# Mutating a minibinder against a MarR family regulator

The target was a MarR family transcriptional regulator from Burkholderiaceae.

Target sequence: MSNTASTTDSILEFMSFRLNRLCEMTKSSASGFYEREFGIGLRELRVLRFAGLEPGLTLTRLIELVLLEKTVTSKLVTALAKRGLLRREVGEADARQLNLYLTAAGEALVARTYQRGDMLEKMFLSVLTEAEVQTLDRCIDKLTAALIEHQQGADAQAG

Starting binder sequence: MSARRRRRGSFLYQFFFYLQNGPPNDERYYEVLDQLMDAFEENDDERFDRLFNENYDLIESFFDEVAEYLERNGEGDRAARALDMFRDFAQ

This is the structural model for those sequences.
């Protein structure tokens, strides 16, 4: 006879575990959508969005912003440049520095992803009333602010 | 957002979710979903209702297929909920 029900039930009751699970599910659905609509994954989209936010940003700056490993980020940049969505320029002051820009195609793609992303978020949040959305928004802000002040890791047990 | 718009958004998200994560994979399902999402984005209730009614049989077939898949995978409770959601929305 298994004792797994009591242990599994215990971990499944933690709010931090449930929040992580919700995030994973929403990311999975969004990833499939962006792949089908645009032929890009969430990591590629993040790179493109930051390059649009900071035209001319260096690869070093991009690595800091996207929170991915350096080699992974470099490979994504190379692939996106090969697809004509991103372009690289050698820095004028330092030939070893690369400055990153969206191409016209990259700009158009990023703009469309914001439009479709906003729609998807509205569809998802439609299971909540307006008051519930506002309360959720405030709760997220409060918890986020507390975590920033304490600088603690992502351990669900520590939350 | 009105209660009717919230019902449409919730329905659309479930249609979207199953299409992204389920076995039904017919281009016609994607085309109908895209049209309904466009009407929802534009807050065009009349066009949404017209598109839904015009494509009723296709949408129903999609949810029947979802339910069959879920049942075969031992998720009968989810299958029943998906069909109930569709029927409740359709009335």
């Amino acid at each position: 006879m298994s004792n797994t029900a009591s242990t599994t039930d215990s971990i499944l009751e933690f709010m931090s575990f449930r929040l992580n699970r919700l995030c994973e599910m929403t990311k999975s659905s969004a990833s499939g959508f962006y792949e089908r609509e645009f032929g890009i994954g969430l990591r590629e989209l993040r790179v493109l969005r930051f390059a649009g936010l900071e035209p001319g940003l260096t690869l070093t700056r991009l690595i800091e912003l996207v929170l991915l490993e350096k080699t992974v980020t470099s490979k994504l940049v190379t692939a996106l440049a090969k697809r004509g969505l991103l372009r690289r320029e050698v820095g004028e002051a330092d030939a070893r520095q690369l400055n990153l820009y969206l191409t016209a195609a990259g700009e158009a793609l990023v703009a469309r992803t914001y439009q479709r992303g906003d729609m998807l978020e509205k569809m998802f949040l439609s299971v909540l009333t307006e008051a519930e959305v506002q309360t959720l928004d405030r709760c997220i802000d409060k918890l986020t602010a507390a975590l920033i002040e304490h600088q603690q890791g992502a351990d669900a047990q520590a939350g | 957002m009105s209660a009717r718009r919230r019902r449409r958004g919730s329905f659309l998200y479930q249609f979207f979710f199953y299409l992204q994560n389920g076995p039904p994979n017919d281009e016609r399902y994607y085309e109908v979903l895209d049209q309904l999402m466009d009407a929802f984005e534009e807050n065009d209730d009349e066009r949404f209702d017209r598109l839904f009614n015009e494509n009723y049989d296709l949408i129903e077939s999609f949810f029947d297929e979802v339910a069959e898949y879920l049942e075969r995978n031992g998720e009968g409770d989810r299958a029943a909920r998906a069909l109930d959601m569709f029927r409740d929305f359709a009335q």

All structures here were computed, and every statement about binding is a prediction drawn from those modelled interfaces, not a measurement.

## The surface around the target's Met119 and Met123

Round 1 made two mutations in the starting binder, Met1→Lys and Met37→Leu. Met1, in a loop, had only grazed the target, while Met37, on helix 2, had rested against the target's Met119 and Met123. Predicted binding was greatly reduced, and the starting design remained the running best. The variant could not be placed reliably on the target. Branched leucine may have fitted less well than flexible methionine, though the two mutations were not separated.

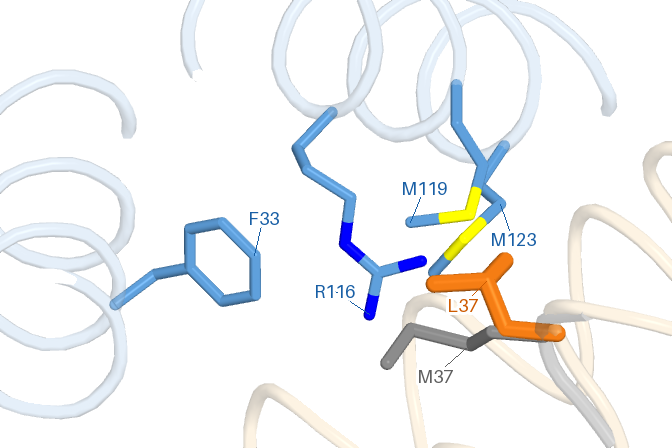
Met37→Leu, laid onto the earlier design's pose, with the old side chain in gray, the new one in orange and the target's Phe33, Arg116, Met119 and Met123 in blue. Dashes in these pictures mark polar contacts in a single prediction; a bond that most other predictions lack is treated as absent in the text.

Round 2 introduced Tyr30→Trp and Glu41→Phe on helix 2. Tyr30 had leaned on the target's Arg36, and Glu41 had formed a salt bridge with the target's Arg116 while touching its Met119. Predicted affinity fell steeply, and the pair was dropped. No dependable binding arrangement emerged. Losing a charge pair and adding bulk were both plausible causes.

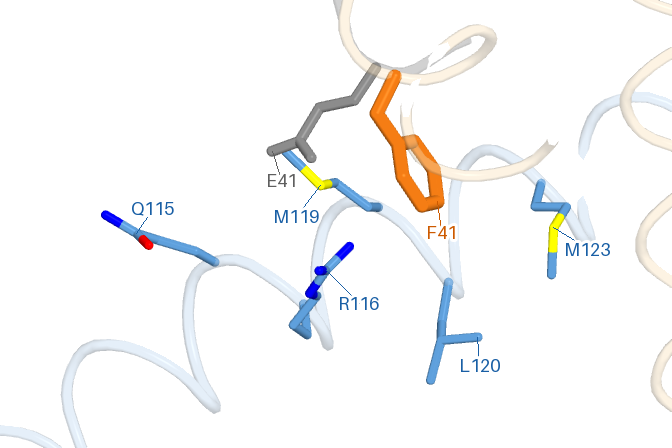
Glu41→Phe beside the target's Gln115, Arg116 and Met119.

In round 3, helix 1 received Gly9→Gln and Phe16→Leu. Gly9 had brushed the target's Met123 and Ser126, whereas Phe16 had nestled among the target's Ser29, Phe33, Leu120 and Met123. The modelled interaction got much weaker, so neither was kept. The binder's placement was uncertain, but leucine may have underfilled a largely hydrophobic site, or glutamine may have crowded the space beside it.

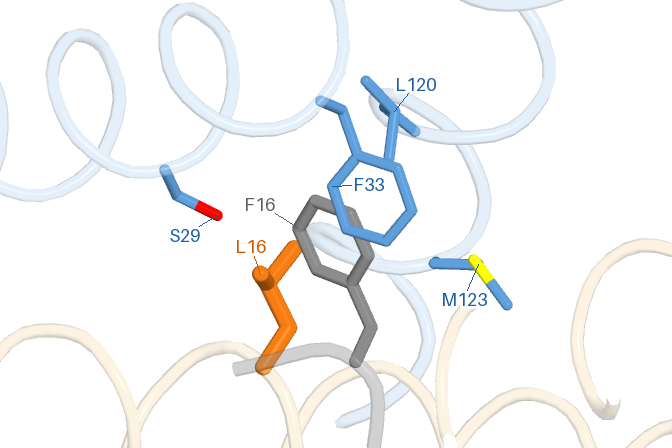
Phe16→Leu among the target's Ser29, Phe33, Leu120 and Met123.

## Binder helix 1, between the target's Phe33 and Ser126

Round 4 combined Tyr13→Phe with Gln20→Tyr. Tyr13 had lain against the target's Met123 and Phe124, and Gln20 had touched the target's Phe33 and hydrogen-bonded to its backbone. Predicted binding was improved, and this variant became the running best. Phe13 kept the same partners, while Tyr20 gave up the hydrogen bond and spread across the target's Gly32, Phe33 and Arg36. The binder's Arg6 also gained a salt bridge to the target's Glu130. The broader contact of the Tyr20 ring was a likely contributor, although it was not tested alone.

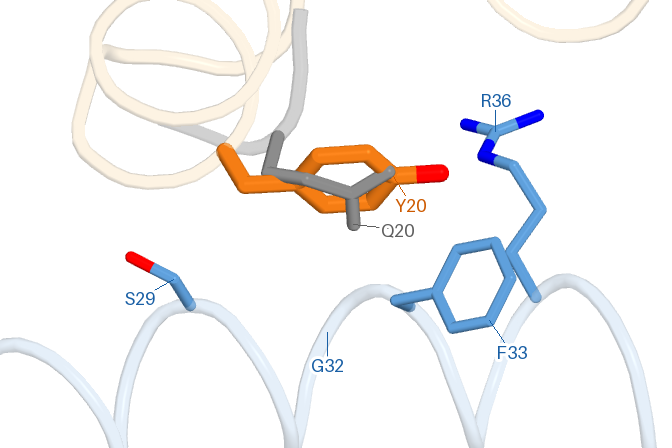
Gln20→Tyr beside the target's Gly32, Phe33 and Arg36.

Round 5 tried Phe16→Ser, at the ring lying against the target's Phe33 and Leu120, with Glu27→Pro, at a helix 2 residue paired with the target's Arg36. These mutations were predicted to weaken binding greatly and were discarded. Ser16 scarcely reached the target's Met123, Pro27 made no lasting contact, and the binder's Phe17 and Asn21 lost interactions with the target's Met25 and Ser29, respectively. Serine probably left a hydrophobic gap, while proline removed the salt bridge and may have disturbed its helix.

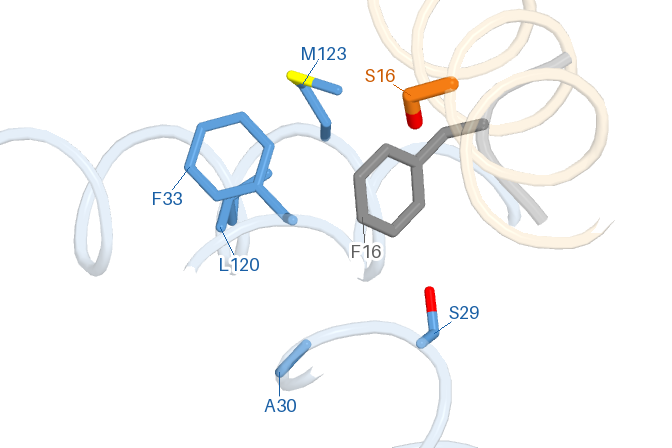
Phe16→Ser among the target's Ser29, Phe33, Leu120 and Met123.

Round 6 brought Gly9→Leu and Phe17→Tyr. Gly9 had sat just within reach of the target's Met123 and Ser126, and Phe17 had rested on the target's Met25. Predicted affinity fell, leaving the running best in place. Leu9 pressed against the target's Lys122, Met123 and Ser126, but Tyr17 only skimmed Met25. The binder's Arg6 lost its hold on the target's Ser126 and Glu130, as did the binder's Phe40 on Met123. Leucine may have gained its contacts by displacing its neighbours.

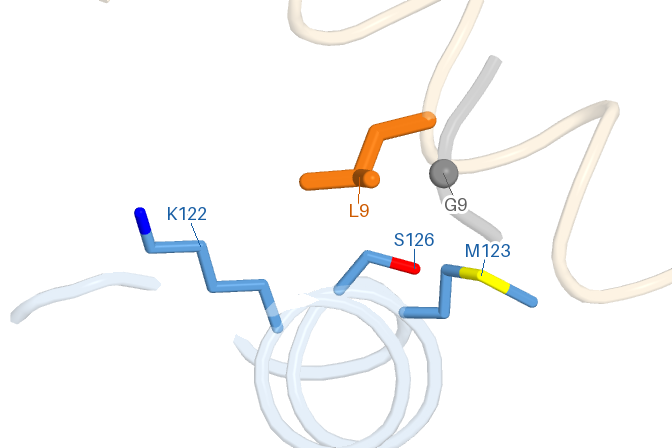
Gly9→Leu facing the target's Lys122, Met123 and Ser126.

The mutations in round 7 were Arg6→Tyr and Phe16→Trp. Arg6 had engaged the target's Ser126 and Glu130, and Phe16 had occupied the site lined by the target's Phe33 and Leu120. Predicted binding was sharply reduced, and both were set aside. Trp16 kept the old ring's partners and added the target's Ala30, and the binder gained backbone hydrogen bonds to Ser126, but Tyr6 made only glancing contact. The lost salt bridge or strain from the larger ring may have outweighed those gains.

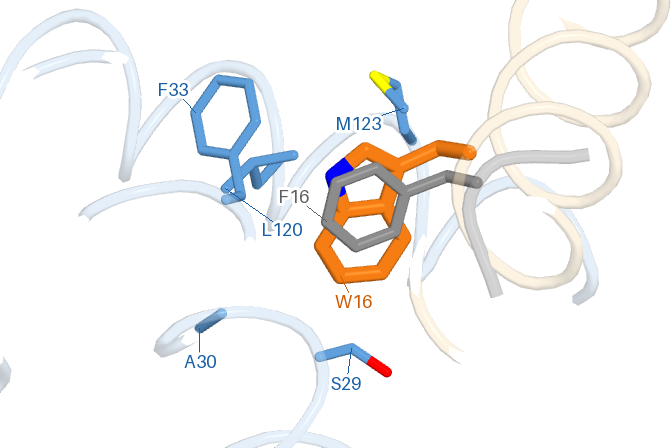
Phe16→Trp among the target's Ser29, Ala30, Phe33, Leu120 and Met123.

Round 8 paired the reversion Tyr20→Gln with Phe40→Leu on helix 2. Tyr20 had covered the target's Gly32, Phe33 and Arg36, and Phe40 had touched the target's Met123. The modelled interaction got far weaker, and the running best stood. No trustworthy complex was obtained, so new contacts could not be read. Removing both rings plausibly cost packing at two separate patches.

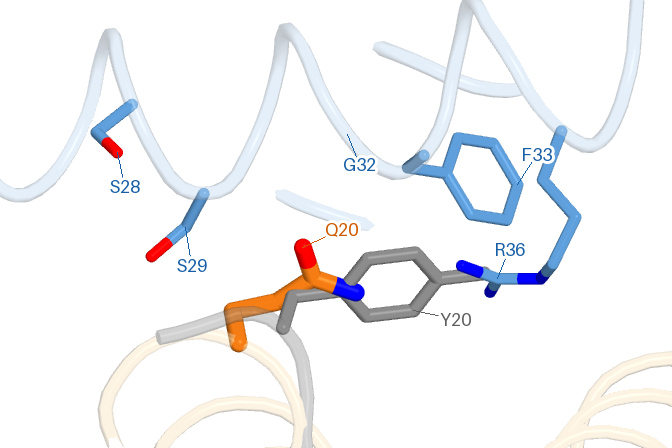
Tyr20→Gln beside the target's Gly32, Phe33 and Arg36.

Round 9 made Phe16→Tyr, Phe17→Gly, Tyr20→Arg and Asp38→Glu together. Phe16 and Tyr20 had shared the target's Phe33, Phe17 had met its Met25, and Asp38 had formed a salt bridge with its Arg116. Predicted affinity fell a long way, and none was retained. Tyr16 hydrogen-bonded to the target's backbone at Ser29 and Phe33 but left Leu120 and Met123, while Arg20 turned to the target's Ser28 and Ser29. Gly17 had no stable partner, and Glu38 hardly reached Arg116. New hydrogen bonds apparently did not repay the lost packing and charge pairing, and glycine may have loosened the helix.

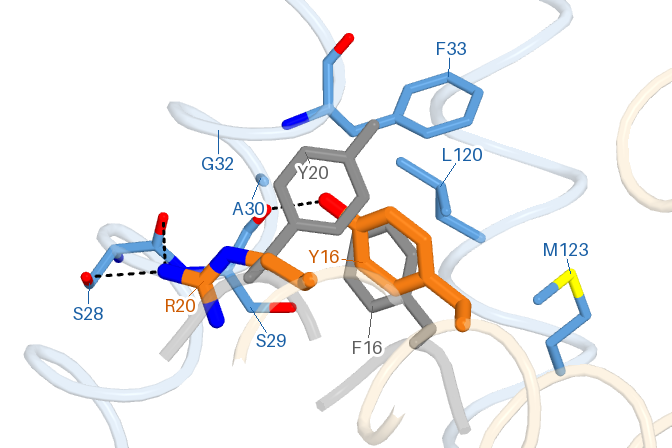
Phe16→Tyr and Tyr20→Arg near the target's Ser28, Ser29, Phe33 and Leu120.

## Binder helix 2 and its charged surroundings

Round 10 tested Arg6→Ile and Glu41→Lys. Both old residues had made salt bridges, Arg6 to the target's Glu130 and Glu41 to the target's Arg116. The pair was predicted to weaken binding severely and was not carried forward. The binder found no well-defined position. Both bridges were now impossible, and a lysine near the positive Arg116 could have turned attraction into repulsion.

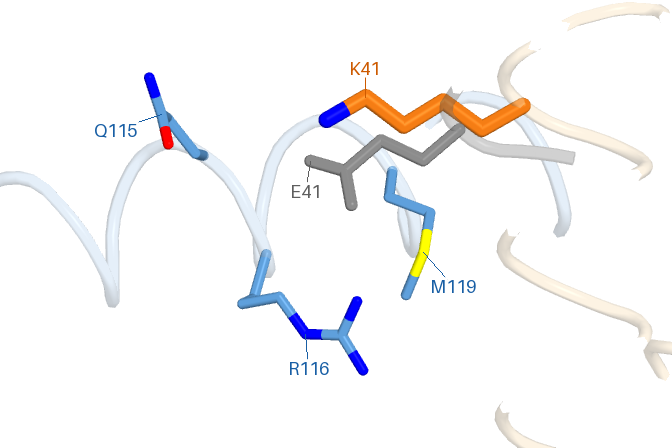
Glu41→Lys beside the target's Gln115, Arg116 and Met119.

Round 11 introduced Asp34→Leu and Phe40→Trp. Asp34 had sat near the target's Glu37, another negative residue, and Phe40 had leaned on the target's Met123. Predicted affinity rose, and both mutations entered the running best. Trp40 stretched across the target's Met119, Lys122 and Met123, whereas Leu34 only brushed the target's Phe33 and Glu37. The binder's Tyr20 gained a hydrogen bond to Glu37, its Phe17 shifted from the target's Met25 to Ser29, and its Arg6 lost the salt bridge. Wider aromatic packing, relief of charge repulsion, or both could explain the gain.

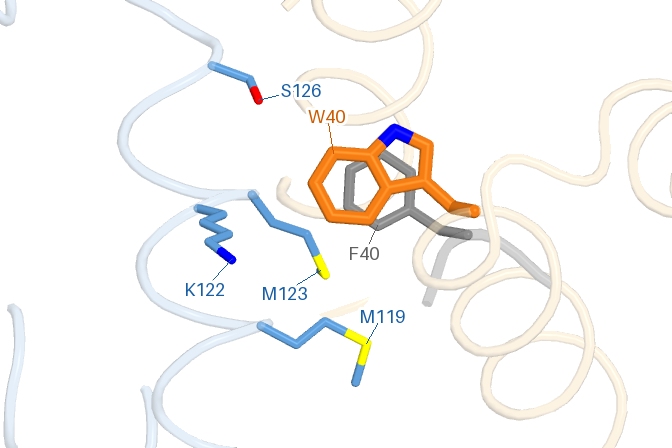
Phe40→Trp facing the target's Met119, Lys122 and Met123.

Round 12 combined Phe13→Trp, Glu27→Asp, Tyr30→Met and Glu41→Gln. Phe13 had touched the target's Met123 and Phe124, Glu27 and Tyr30 had held its Arg36, and Glu41 had by now settled on its Met119, near Asp118. Predicted binding was reduced, so the set was dropped. The new residues kept essentially the same partners, but the binder's Phe16, Tyr20 and Asn21 lost interactions with the target's Met123, Glu37 and Ser29, respectively. This suggested a shift along helix 1 whose source could not be singled out.

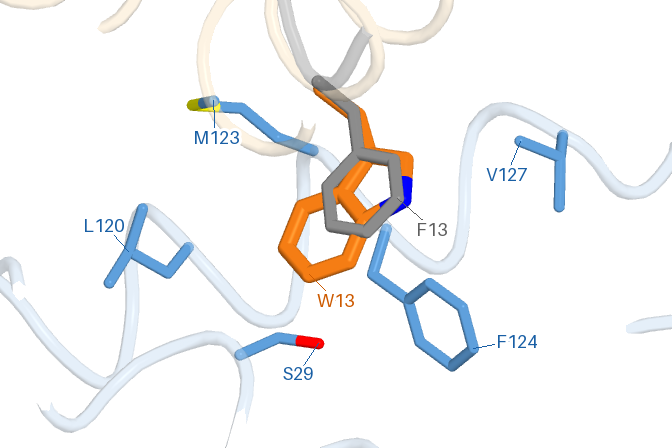
Phe13→Trp beside the target's Met123, Phe124 and Val127.

## The aromatic face of binder helix 1

Round 13 added a hydroxyl to two rings, through Phe13→Tyr and Phe17→Tyr. Phe13 had lain on the target's Met123 and Phe124, and Phe17 on its Ser29. Predicted binding was essentially unchanged, and the running best was retained. Both tyrosines kept those contacts, while the binder's Phe16 exchanged the target's Met123 for Ser29. Neither hydroxyl found a hydrogen-bond partner on the target, which may be why they made little difference here.

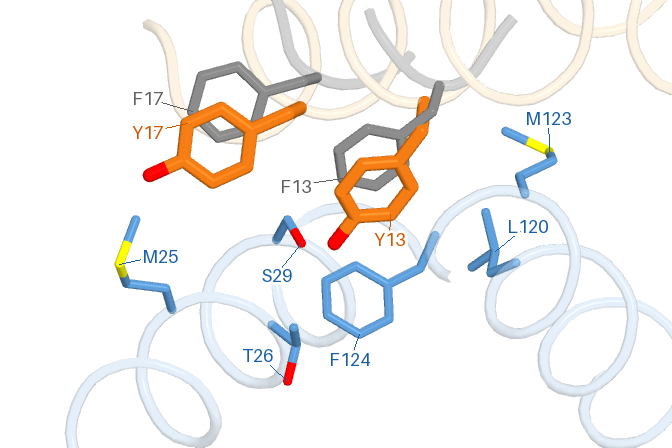
Phe13→Tyr and Phe17→Tyr near the target's Met25, Ser29, Met123 and Phe124.

Round 14 made Ser10→Val, Phe13→Tyr, Phe16→Tyr and Asn21→Ser. Ser10 had touched the target's Ser126, Phe13 its Met123 and Phe124, and Phe16 its Phe33, Leu120 and Met123; Asn21 had hydrogen-bonded to the target's backbone at Ser29. The modelled interaction got stronger, and all four passed into the running best.

Val10 extended to the target's Val127, Tyr13 kept its partners, and Ser21 rested on the target's Ser29. Tyr16 hydrogen-bonded to that serine's side chain and to the target's backbone at Ser29 and Ala30, while still lying against Phe33 and Leu120. It may have helped by adding polar anchors while keeping most of the packing. The same mutation had lost Leu120 in round 9, when the binder's Phe17 and Tyr20 were also replaced, so its value probably depended on its neighbours.

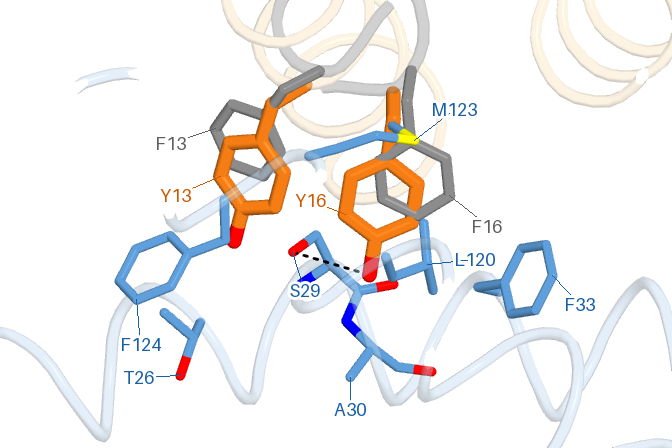
Phe16→Tyr and Phe13→Tyr among the target's Ser29, Ala30, Phe33, Leu120, Met123 and Phe124.

In round 15 came Tyr20→Asn and Ser21→Gln. Tyr20 had spanned the target's Ser29, Gly32, Phe33, Arg36 and Glu37, hydrogen-bonding to the last, and Ser21 had touched Ser29. Predicted affinity fell, and neither was adopted. Asn20 reached only the target's Ser29 and Phe33, bonding to the latter's backbone, and Gln21 hydrogen-bonded to Ser29. A short amide seemed unable to replace the ring's broad coverage.

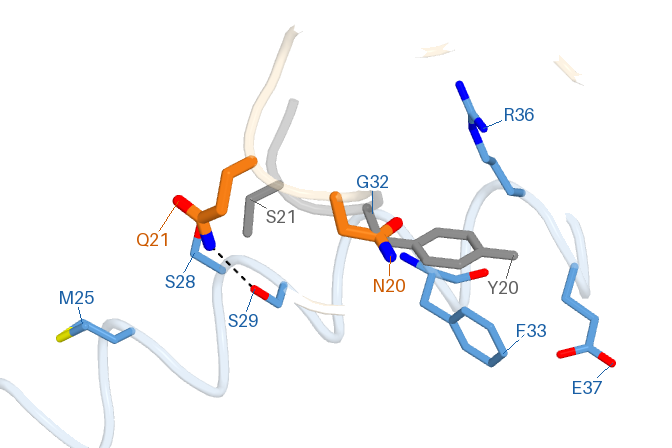
Tyr20→Asn and Ser21→Gln along the target's Ser29, Phe33, Arg36 and Glu37.

Round 16 joined Arg6→Glu with Tyr20→Gln. Arg6 had been only skimming the target's Ser126, Leu128 and Thr129, while Tyr20 had covered the target's helix from Ser29 to Glu37. Predicted binding was greatly reduced, and the running best stayed. Glu6 grazed Ser126, and Gln20 contacted only the target's Phe33, again bonding to its backbone. New contacts from the binder's Asn25 and Tyr30 evidently did not compensate. Losing the ring probably mattered, and Glu6 may have been poorly suited to a region containing the target's Glu130.

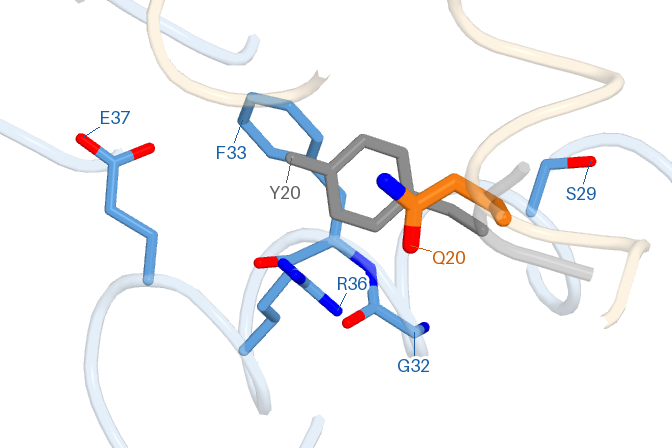
Tyr20→Gln beside the target's Ser29, Gly32, Phe33, Arg36 and Glu37.

## The region around the target's Ser126

Round 17 tried Gly9→Phe and Met37→Ile. Gly9 had lightly contacted the target's Met123 and Ser126, and Met37 had lain against its Met119 and Met123. The mutations were predicted to weaken binding drastically and were discarded. The complex could not be modelled with confidence. As in earlier rounds at these positions, bulk at 9 or branching at 37 may have kept the binder's helices from settling around the target's Met123.

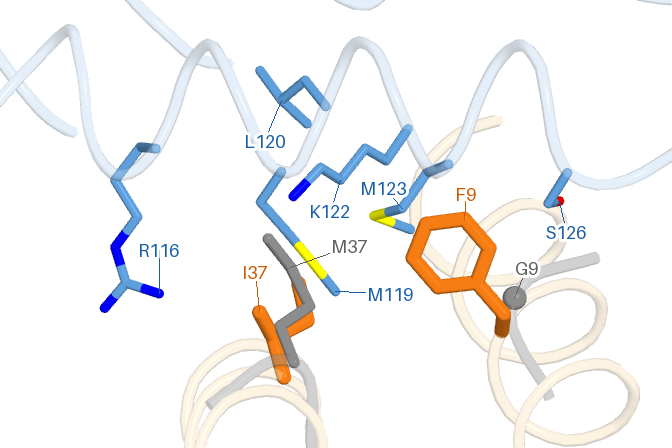
Gly9→Phe and Met37→Ile around the target's Met119, Lys122, Met123 and Ser126.

Round 18 introduced Arg6→Lys and Phe17→Met. Arg6 had brushed the target's Ser126, Leu128 and Thr129, and Phe17 had returned to its Met25. Predicted affinity stayed about level, so the running best was not replaced. Lys6 hydrogen-bonded to the target's backbone at Ser126 and Leu128, and Met17 made a backbone hydrogen bond with the target's Ser29. These positions may simply have traded one modest interaction for another.

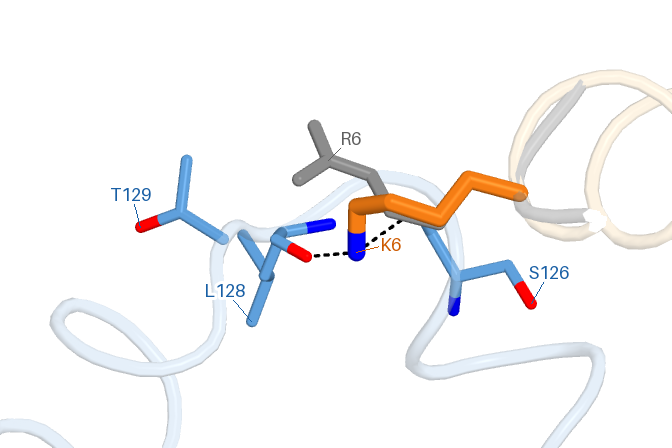
Arg6→Lys beside the target's Ser126, Leu128 and Thr129.

## The whole interface

The overall best design came from round 14, and its predicted binding was greatly improved over the start. It carried Ser10→Val, Phe16→Tyr, Gln20→Tyr, Asn21→Ser, Asp34→Leu and Phe40→Trp, with position 13 back at tyrosine, and its interface was modelled with confidence.

Final binder sequence: MSARRRRRGVFLYQFYFYLYSGPPNDERYYEVLLQLMDAWEENDDERFDRLFNENYDLIESFFDEVAEYLERNGEGDRAARALDMFRDFAQ

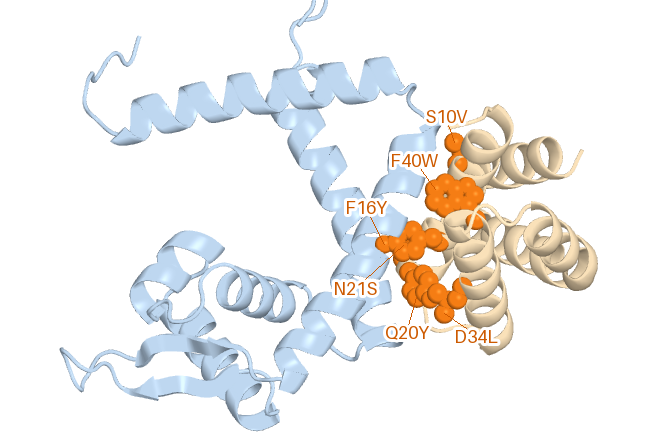
The whole final complex, with the target in pale blue, the binder in pale orange and the side chains that differ from the start as orange spheres.

The predictions favored an aromatic face on binder helix 1. Tyr16 combined packing against the target's Phe33 and Leu120 with hydrogen bonds to its Ser29 and Ala30, and Tyr20 lay along the target's helix as far as Glu37. Either phenylalanine or tyrosine served at binder position 13, over the target's Met123 and Phe124, with the smaller hydrophobic Val10 and Leu12 extending the binder's face.

On helix 2, they favored flexible Met37 and broad Trp40 over the target's Met119 and Met123, and an uncharged residue at 34, near the target's Glu37. The binder's acidic Glu27 and Asp38 paired with the target's Arg36 and Arg116, and its Tyr30 also rested on Arg36.

Because mutations always came in groups, the cautions are inferences. The predictions disfavored designs with leucine, serine or tryptophan at binder position 16, no ring at 20, a large residue in place of Gly9, a branched one at 37, or lost acidic partners for the target's arginines.